The target was an excisionase-family DNA binding domain protein from Actinomycetes.

Target sequence: MPRFLTLADVAEILNVNAPQVRALLRSGELRGIQVGGKGMWRVEDVELEAYIQRMYELADERHGSPREG

Starting minibinder sequence: SNHRRAFDNLIAQLERAHQNGADDEALQELADQLVVAYRRGKGRFSDEQREIYRLFREYERTGDLEEVMRLYRELRRRARAR

Predicted starting complex, target first:
Amino acid sequence: MPRFLTLADVAEILNVNAPQVRALLRSGELRGIQVGGKGMWRVEDVELEAYIQRMYELADERHGSPREG
Amino acid sequence: SNHRRAFDNLIAQLERAHQNGADDEALQELADQLVVAYRRGKGRFSDEQREIYRLFREYERTGDLEEVMRLYRELRRRARAR
């Protein structure tokens, strides 16, 4: 996997559509950079991993269930 | 397959959007969708569709849509001439 992913790469990895990834990038929820004069999106591999980790943490908070056994 | 039709539909949409002067962001969105549609088809594409995919992968790399559209139109002309 290259160090910097395209928007289409991210869509494939997360199994979502390209417009959804673009929305995440525009909101800043997924950290990315725009390169070149046309502002083509790139996402560093470690930033995608960090996003995934934050989403797991958010899911745990939303469900709020204590792990009481 | 559904993926081949989706890919071809996106090509038509991108071509229309380009002709109508859509902004860079709208064109980038359609190109990103094109690339995703190709990858989800998992190799079930014609040689011509694969060549088109490579052109729009190059667009993702460079941002130079005018060059890509010129090459795309030339590809289409050669295909029709056969």
């Amino acid at each position: 996997m290259p160090r910097f992913l395209t928007l289409a790469d991210v869509a494939e990895i997360l199994n979502v559509n390209a417009p959804q990834v673009r929305a995440l990038l525009r909101s800043g929820e997924l950290r990315g950079i725009q390169v070149g004069g046309k502002g083509m999106w790139r996402v560093e591999d470690v930033e995608l991993e960090a996003y995934i980790q934050r989403m797991y943490e958010l899911a745990d908070e939303r469900h709020g269930s204590p792990r009481e056994g | 397959s559904n993926h081949r039709r989706a890919f071809d539909n996106l090509i038509a949409q991108l071509e229309r959007a380009h002709q109508n002067g859509a902004d860079d962001e709208a064109l980038q969105e359609l190109a990103d969708q094109l690339v995703v549609a190709y990858r989800r088809g998992k190799g079930r594409f014609s040689d011509e569709q694969r060549e088109i995919y490579r052109l729009f992968r190059e667009y993702e790399r460079t941002g130079d849509l005018e060059e890509v559209m010129r090459l795309y139109r030339e590809l289409r002309r050669r295909a029709r001439a056969r």

All structures and binding outcomes described here came from computation, and none was measured.

The first mutant combined Q28A and R57L. Q28, on binder helix 2, had hydrogen-bonded to the backbone of target K38 and rested against target M40, while R57, on helix 3, had only grazed target T6 and D9. Taken together, the mutations appeared to disfavor predicted binding, so the starting sequence remained the working design. A28 touched target G39, and binder Y59 reached target M40, but binder D24 lost its salt bridge to target K38. The lost polar contacts probably outweighed the new packing.

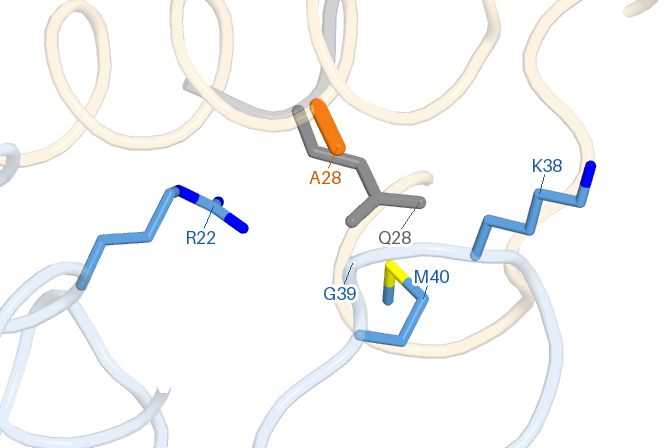
Q28A beside target R22, K38, G39 and M40, with the old side chain in gray, the new one in orange and target residues in blue. Here and below, any dashes link polar atoms that lie close in one sampled model; the description keeps to bonds found in a majority of the models.

E25K and Q33M both lay on helix 2, where E25 had formed a salt bridge with target R26 and Q33 had leaned on target P19. Given these mutations, the binder was expected to bind far worse. No reliable bound structure emerged. A lysine facing an arginine may have turned attraction into repulsion, though the methionine could also have contributed.

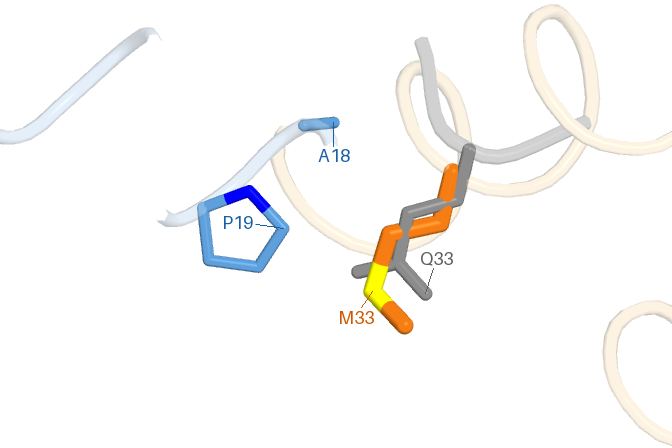
Q33M with target A18 and P19.

L27F on helix 2 and E51D on helix 3 replaced residues that had no lasting contact with the target. In silico, this mutant's affinity was about on par with that of the working design, which was retained. Neither new side chain engaged the target, which likely explained the tolerance. Binder R40 picked up a hydrogen bond to the backbone of target A11, without evident benefit.

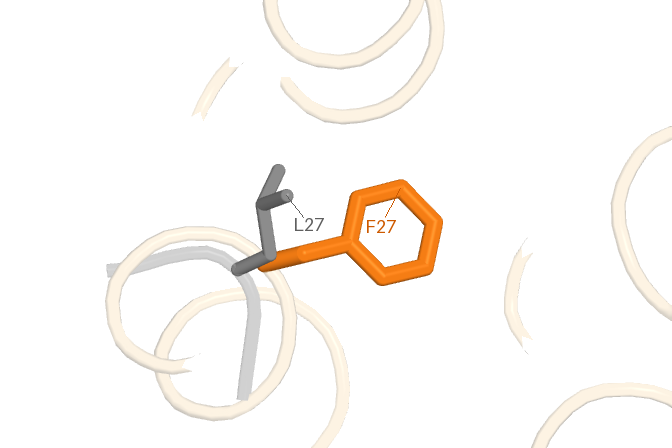
L27F, with no target residue near enough to be shown.

The next mutant carried V36W and R39L on helix 2. V36 had sat against target A8, and R39 had formed salt bridges with target D9 and E12. The predicted effect on affinity was strongly detrimental. The complex could not be modelled with confidence. Tryptophan may have been too large for the space over target A8, while leucine could not pair with the acidic patch.

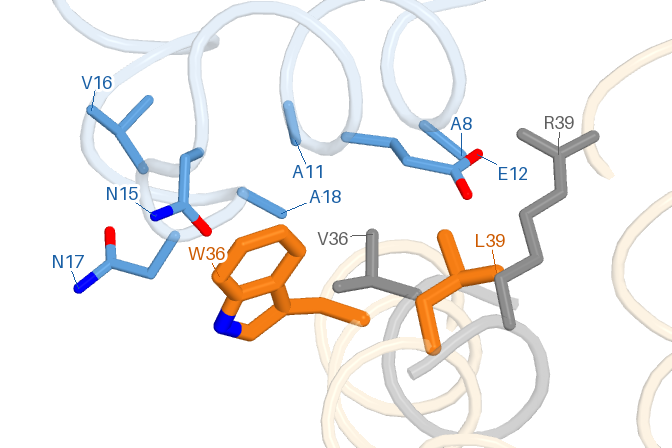
V36W and R39L near target A8, A11, E12 and N15.

Q33M was then paired with R40K, also on helix 2. Q33 had contacted target P19, and R40 had hydrogen-bonded to target N17 and the backbone of target V16. As a pair, the mutations appeared to weaken modelled binding. M33 still met target P19, but K40 held no stable contact. Lysine, lacking arginine's reach and broad hydrogen-bonding head, was a plausible cause, although its effect was not isolated.

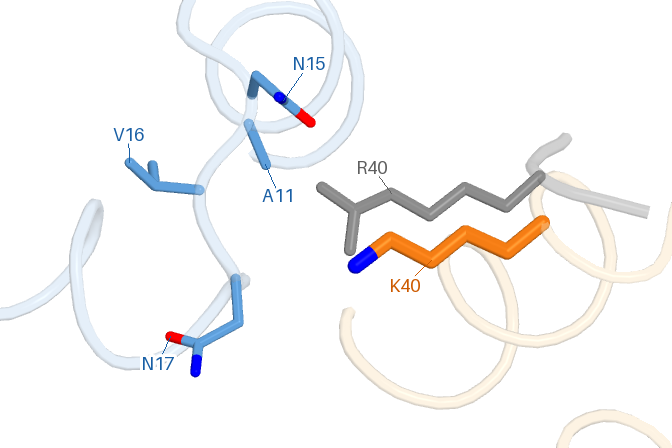
R40K with target A11, N15, V16 and N17.

D32W and E60F introduced aromatic rings on helices 2 and 3, respectively. D32 had touched target L7 and paired with target R22, and the backbone of E60 had hydrogen-bonded to target R42. With both rings in place, the binder was predicted to bind much more weakly. Its placement became uncertain, perhaps because one or both rings crowded the surface around target L7 and A8.

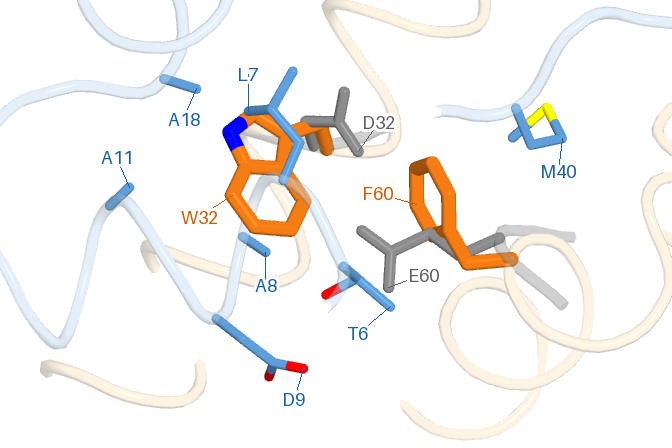
D32W and E60F overlaid on the earlier design's pose, near target T6, L7, A8 and M40.

D32S and R39K altered two charged binder residues: D32 had been salt-bridged to target R22, and R39 to target D9 and E12. Computed affinity declined relative to the working design. S32 fitted against target L7 and A8, and binder E25 took up a salt bridge with target R22. K39 kept the bridge to target D9 but only packed against E12. That lost bridge, or a polar serine on a nonpolar patch, may have been responsible.

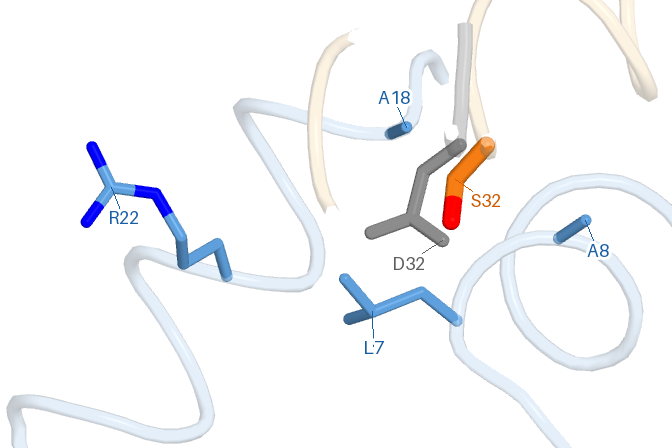
D32S among target L7, A8, A18 and R22.

E25D came with G63W. E25 had paired with target R26, while G63, in a binder loop, had just brushed target K38 and M40. The expected effect on affinity was detrimental. No dependable binding mode was found. Aspartate may have fallen short of the arginine, or tryptophan may have strained a loop that relied on glycine's flexibility.

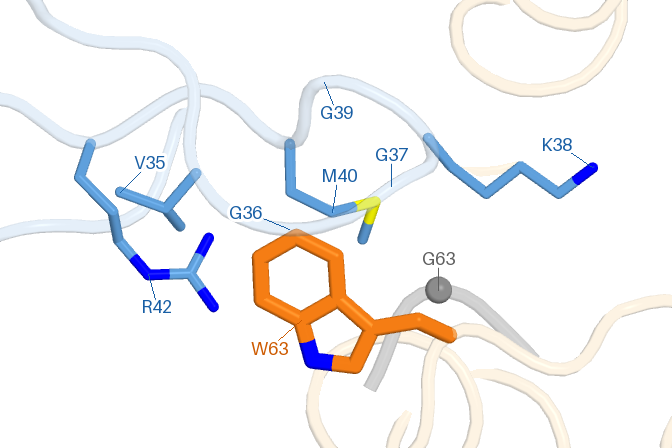
G63W near target G37, K38, M40 and R42.

E29D and D32A shortened two side chains a turn apart on helix 2. Both had formed salt bridges with target R22, with E29 also touching target P19 and D32 touching target L7. Taken together, the mutations appeared to favor predicted binding, and this mutant became the working design. D29 kept its bridge and added contact with target A18, while A32 nestled against target L7 and A8. Binder E25 and Q28 gained polar contacts with target R22. A small nonpolar residue probably suited this patch while its neighbors satisfied the arginine, but neither mutation was tested alone.

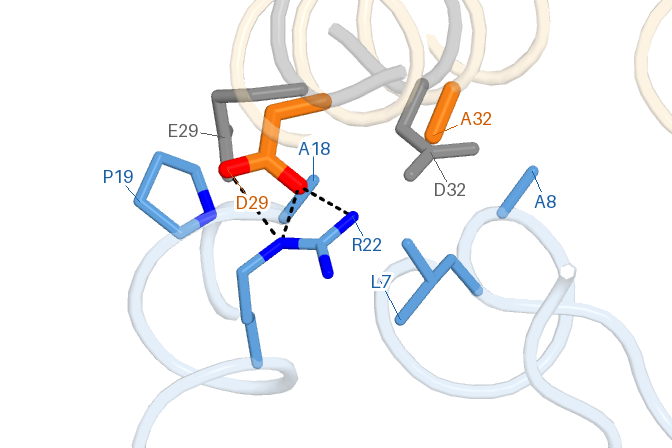
E29D and D32A with target L7, A8, A18, P19 and R22.

D24N and E60Q replaced two binder acids with amides. D24 had paired with target K38, and E60 had hydrogen-bonded to the backbone of target A8 and, through its own backbone, to target R42. Given both mutations, the binder was expected to bind far worse. N24 hydrogen-bonded to the backbone of target K38, Q60 kept only the bond to target R42, and binder Q28 lost its hold on target R22, K38 and M40. Removing the charges likely unsettled this polar network.

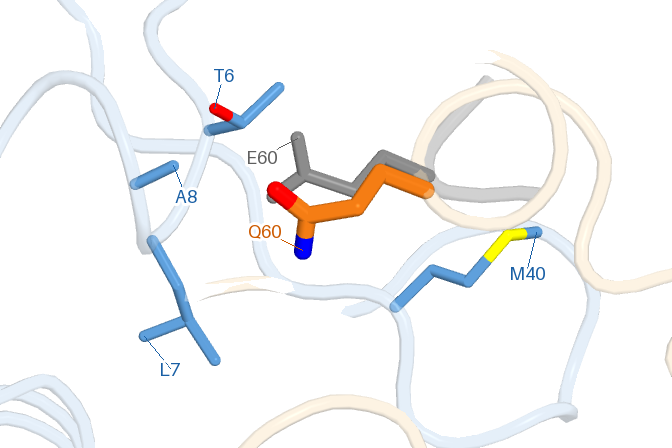
E60Q beside target T6, L7, A8 and M40.

Q28R and V36F enlarged two helix 2 residues. Q28 had engaged target R22, K38 and M40, and V36 had rested on target A8. In silico, affinity fell far below that of the working design. The binder had no well-defined position on the target. Repulsion between the new arginine and target R22, or crowding by the phenylalanine, could have explained this.

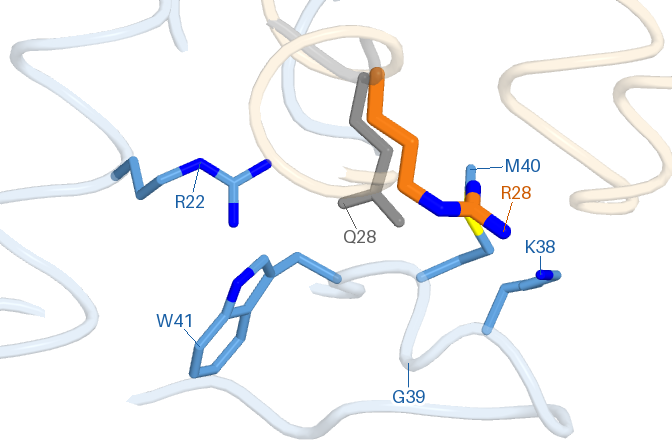
Q28R overlaid on the earlier design's pose, near target R22, K38, M40 and W41.

In the E25Q and Q33F mutant, the replaced glutamate had bridged target R22 and R26, and the replaced glutamine had skimmed target A18 and P19. The modelled effect on affinity was detrimental. Q25 still touched target R22 and hydrogen-bonded to R26, and F33 lay against target N17 and P19. The added packing apparently did not repay two lost salt bridges and the lost bond from binder Q28 to target R22.

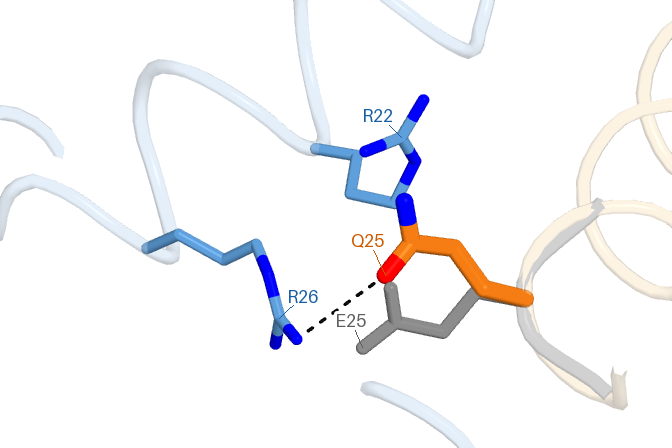
E25Q with target R22 and R26.

V36L was combined with E60Q. Both old residues had met target A8, V36 by packing and E60 by a hydrogen bond to its backbone. The pair appeared to disfavor computed binding. L36 spread across target A8, A11 and E12, but Q60 again lacked the A8 bond, and binder D29 and A32 lost some packing. Leucine may have nudged helix 2 outward, and glutamine was probably a poorer acceptor than glutamate at the start of the target helix.

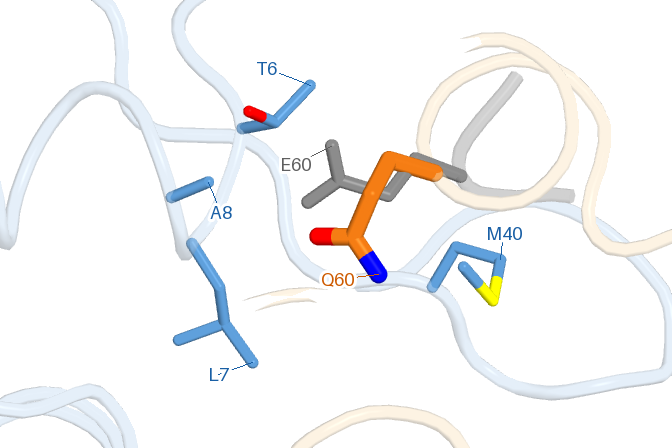
E60Q near target T6, L7, A8 and M40.

R40N and E60W followed. In the working design, R40 had hydrogen-bonded to target N15, and E60 to target A8 and R42. With these mutations, the binder was predicted to bind much less well. The bound arrangement was too uncertain to interpret. Asparagine may have been too short to replace arginine, and tryptophan offered bulk where an acid had accepted a hydrogen bond.

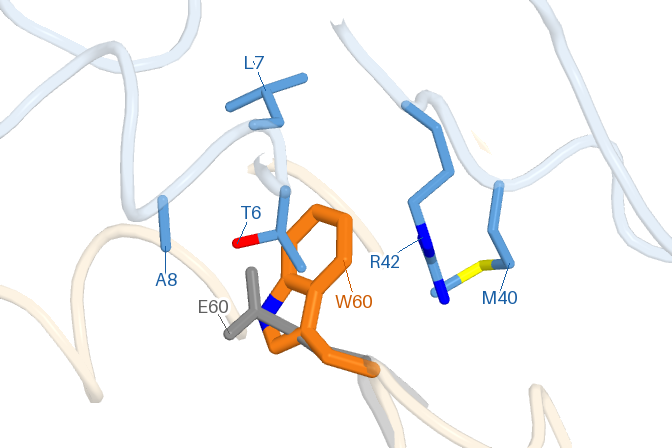
E60W with target T6, L7, A8, M40 and R42.

A32Y and Q33Y placed adjacent tyrosines on helix 2. A32 had fitted against target L7 and A8, while Q33 had scarcely reached target A18 and P19. Computed affinity dropped sharply relative to the working design. No trustworthy complex resulted. As with the earlier tryptophan, a large ring at position 32 probably did not fit.

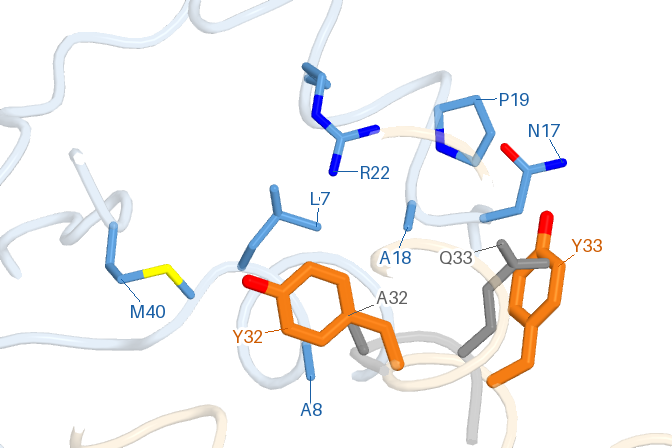
A32Y and Q33Y among target L7, A8, A18, P19 and R22.

Q28F and G63L added hydrophobic side chains. Q28 had hydrogen-bonded to target R22 and K38, and G63 had made only glancing contact with target K38 and M40. The predicted effect on affinity was severely detrimental. The binder's position was unresolved, leaving no contacts to explain the result. Phenylalanine's inability to make those bonds, or leucine's bulk in the loop, may have mattered.

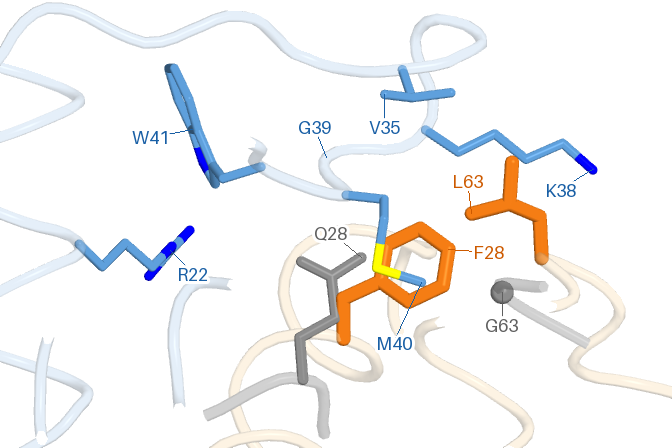
Q28F and G63L near target R22, K38, G39 and M40.

A32V was paired with R39W. A32 had touched target L7 and A8, and R39 had bridged target D9 and E12. Together, the mutations appeared to favor modelled binding, and this mutant became the working design. V32 sat between target A8 and A18, and W39 lay across target A8, D9 and E12. Binder R40 now bridged target E12, and binder R57 bridged target D9 and hydrogen-bonded to T6, although binder D24 and Q28 lost polar contacts. The gain likely came from broader packing while other arginines took over the charge pairing.

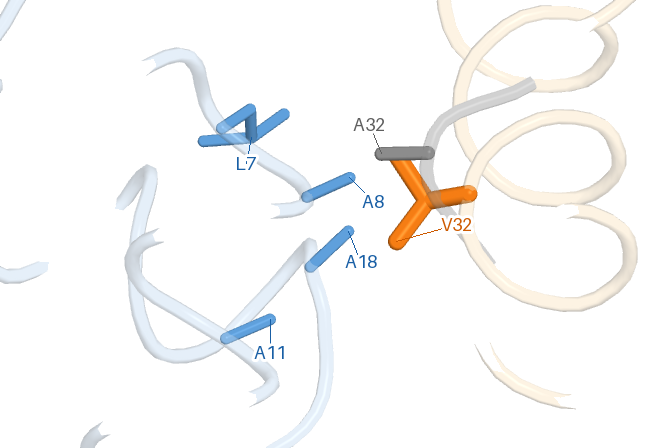
A32V with target L7, A8, A11 and A18.

Q33M was tried with the reversion W39R. Q33 had held no lasting contact, whereas W39 had covered target A8, D9 and E12. Given these mutations, the binder was expected to bind worse. M33 touched target A18 and P19, and R39 regained its two salt bridges, but binder R40 lost its bridge to target E12 and binder R57 its bond to target T6. This supported a role for the tryptophan, though methionine could have shared the blame.

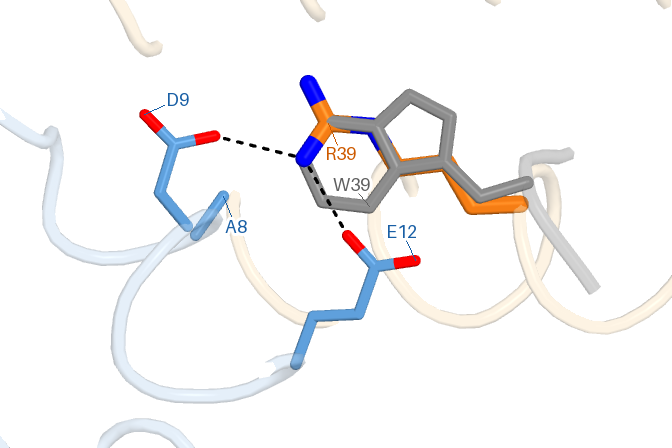
W39R with target A8, D9 and E12.

The best design overall carried E29D, D32V and R39W relative to the start, and was predicted to bind far better than the starting minibinder, with a confidently modelled interface.

Final sequence: SNHRRAFDNLIAQLERAHQNGADDEALQDLAVQLVVAYWRGKGRFSDEQREIYRLFREYERTGDLEEVMRLYRELRRRARAR

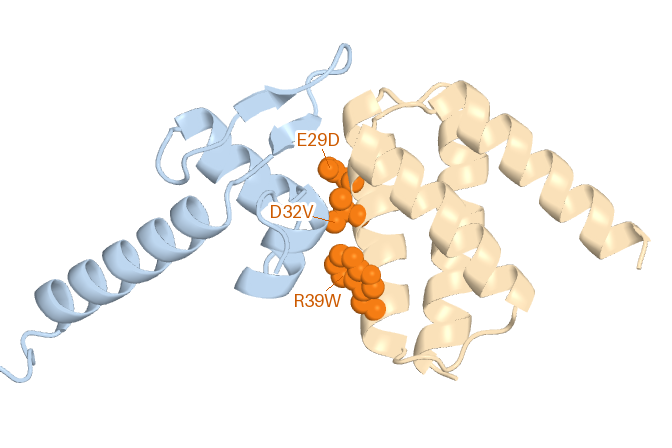
The whole final complex, with the target in pale blue, the binder in pale orange and the side chains changed by E29D, D32V and R39W as orange spheres.

The predictions favored an interface carried by binder helix 2 and supported by helix 3. Acids at binder positions 25 and 29 paired with target R22, the first also reaching R26, and glutamine at 28 rested on target M40. Compact nonpolar side chains suited positions 32 and 36, near target A8. Tryptophan at 39 covered target A8, D9 and E12, while arginines at 40 and 57 paired with those acids. Glutamate at 60 hydrogen-bonded to target T6 and the backbone of A8.

Since mutations came in pairs, each preference remained an inference. The predictions disfavored aromatic rings at binder positions 32, 36 and 60, bulky replacements for G63, and substitution of E25, Q28, R40 or E60, and they showed no gain from larger hydrophobic residues at 33.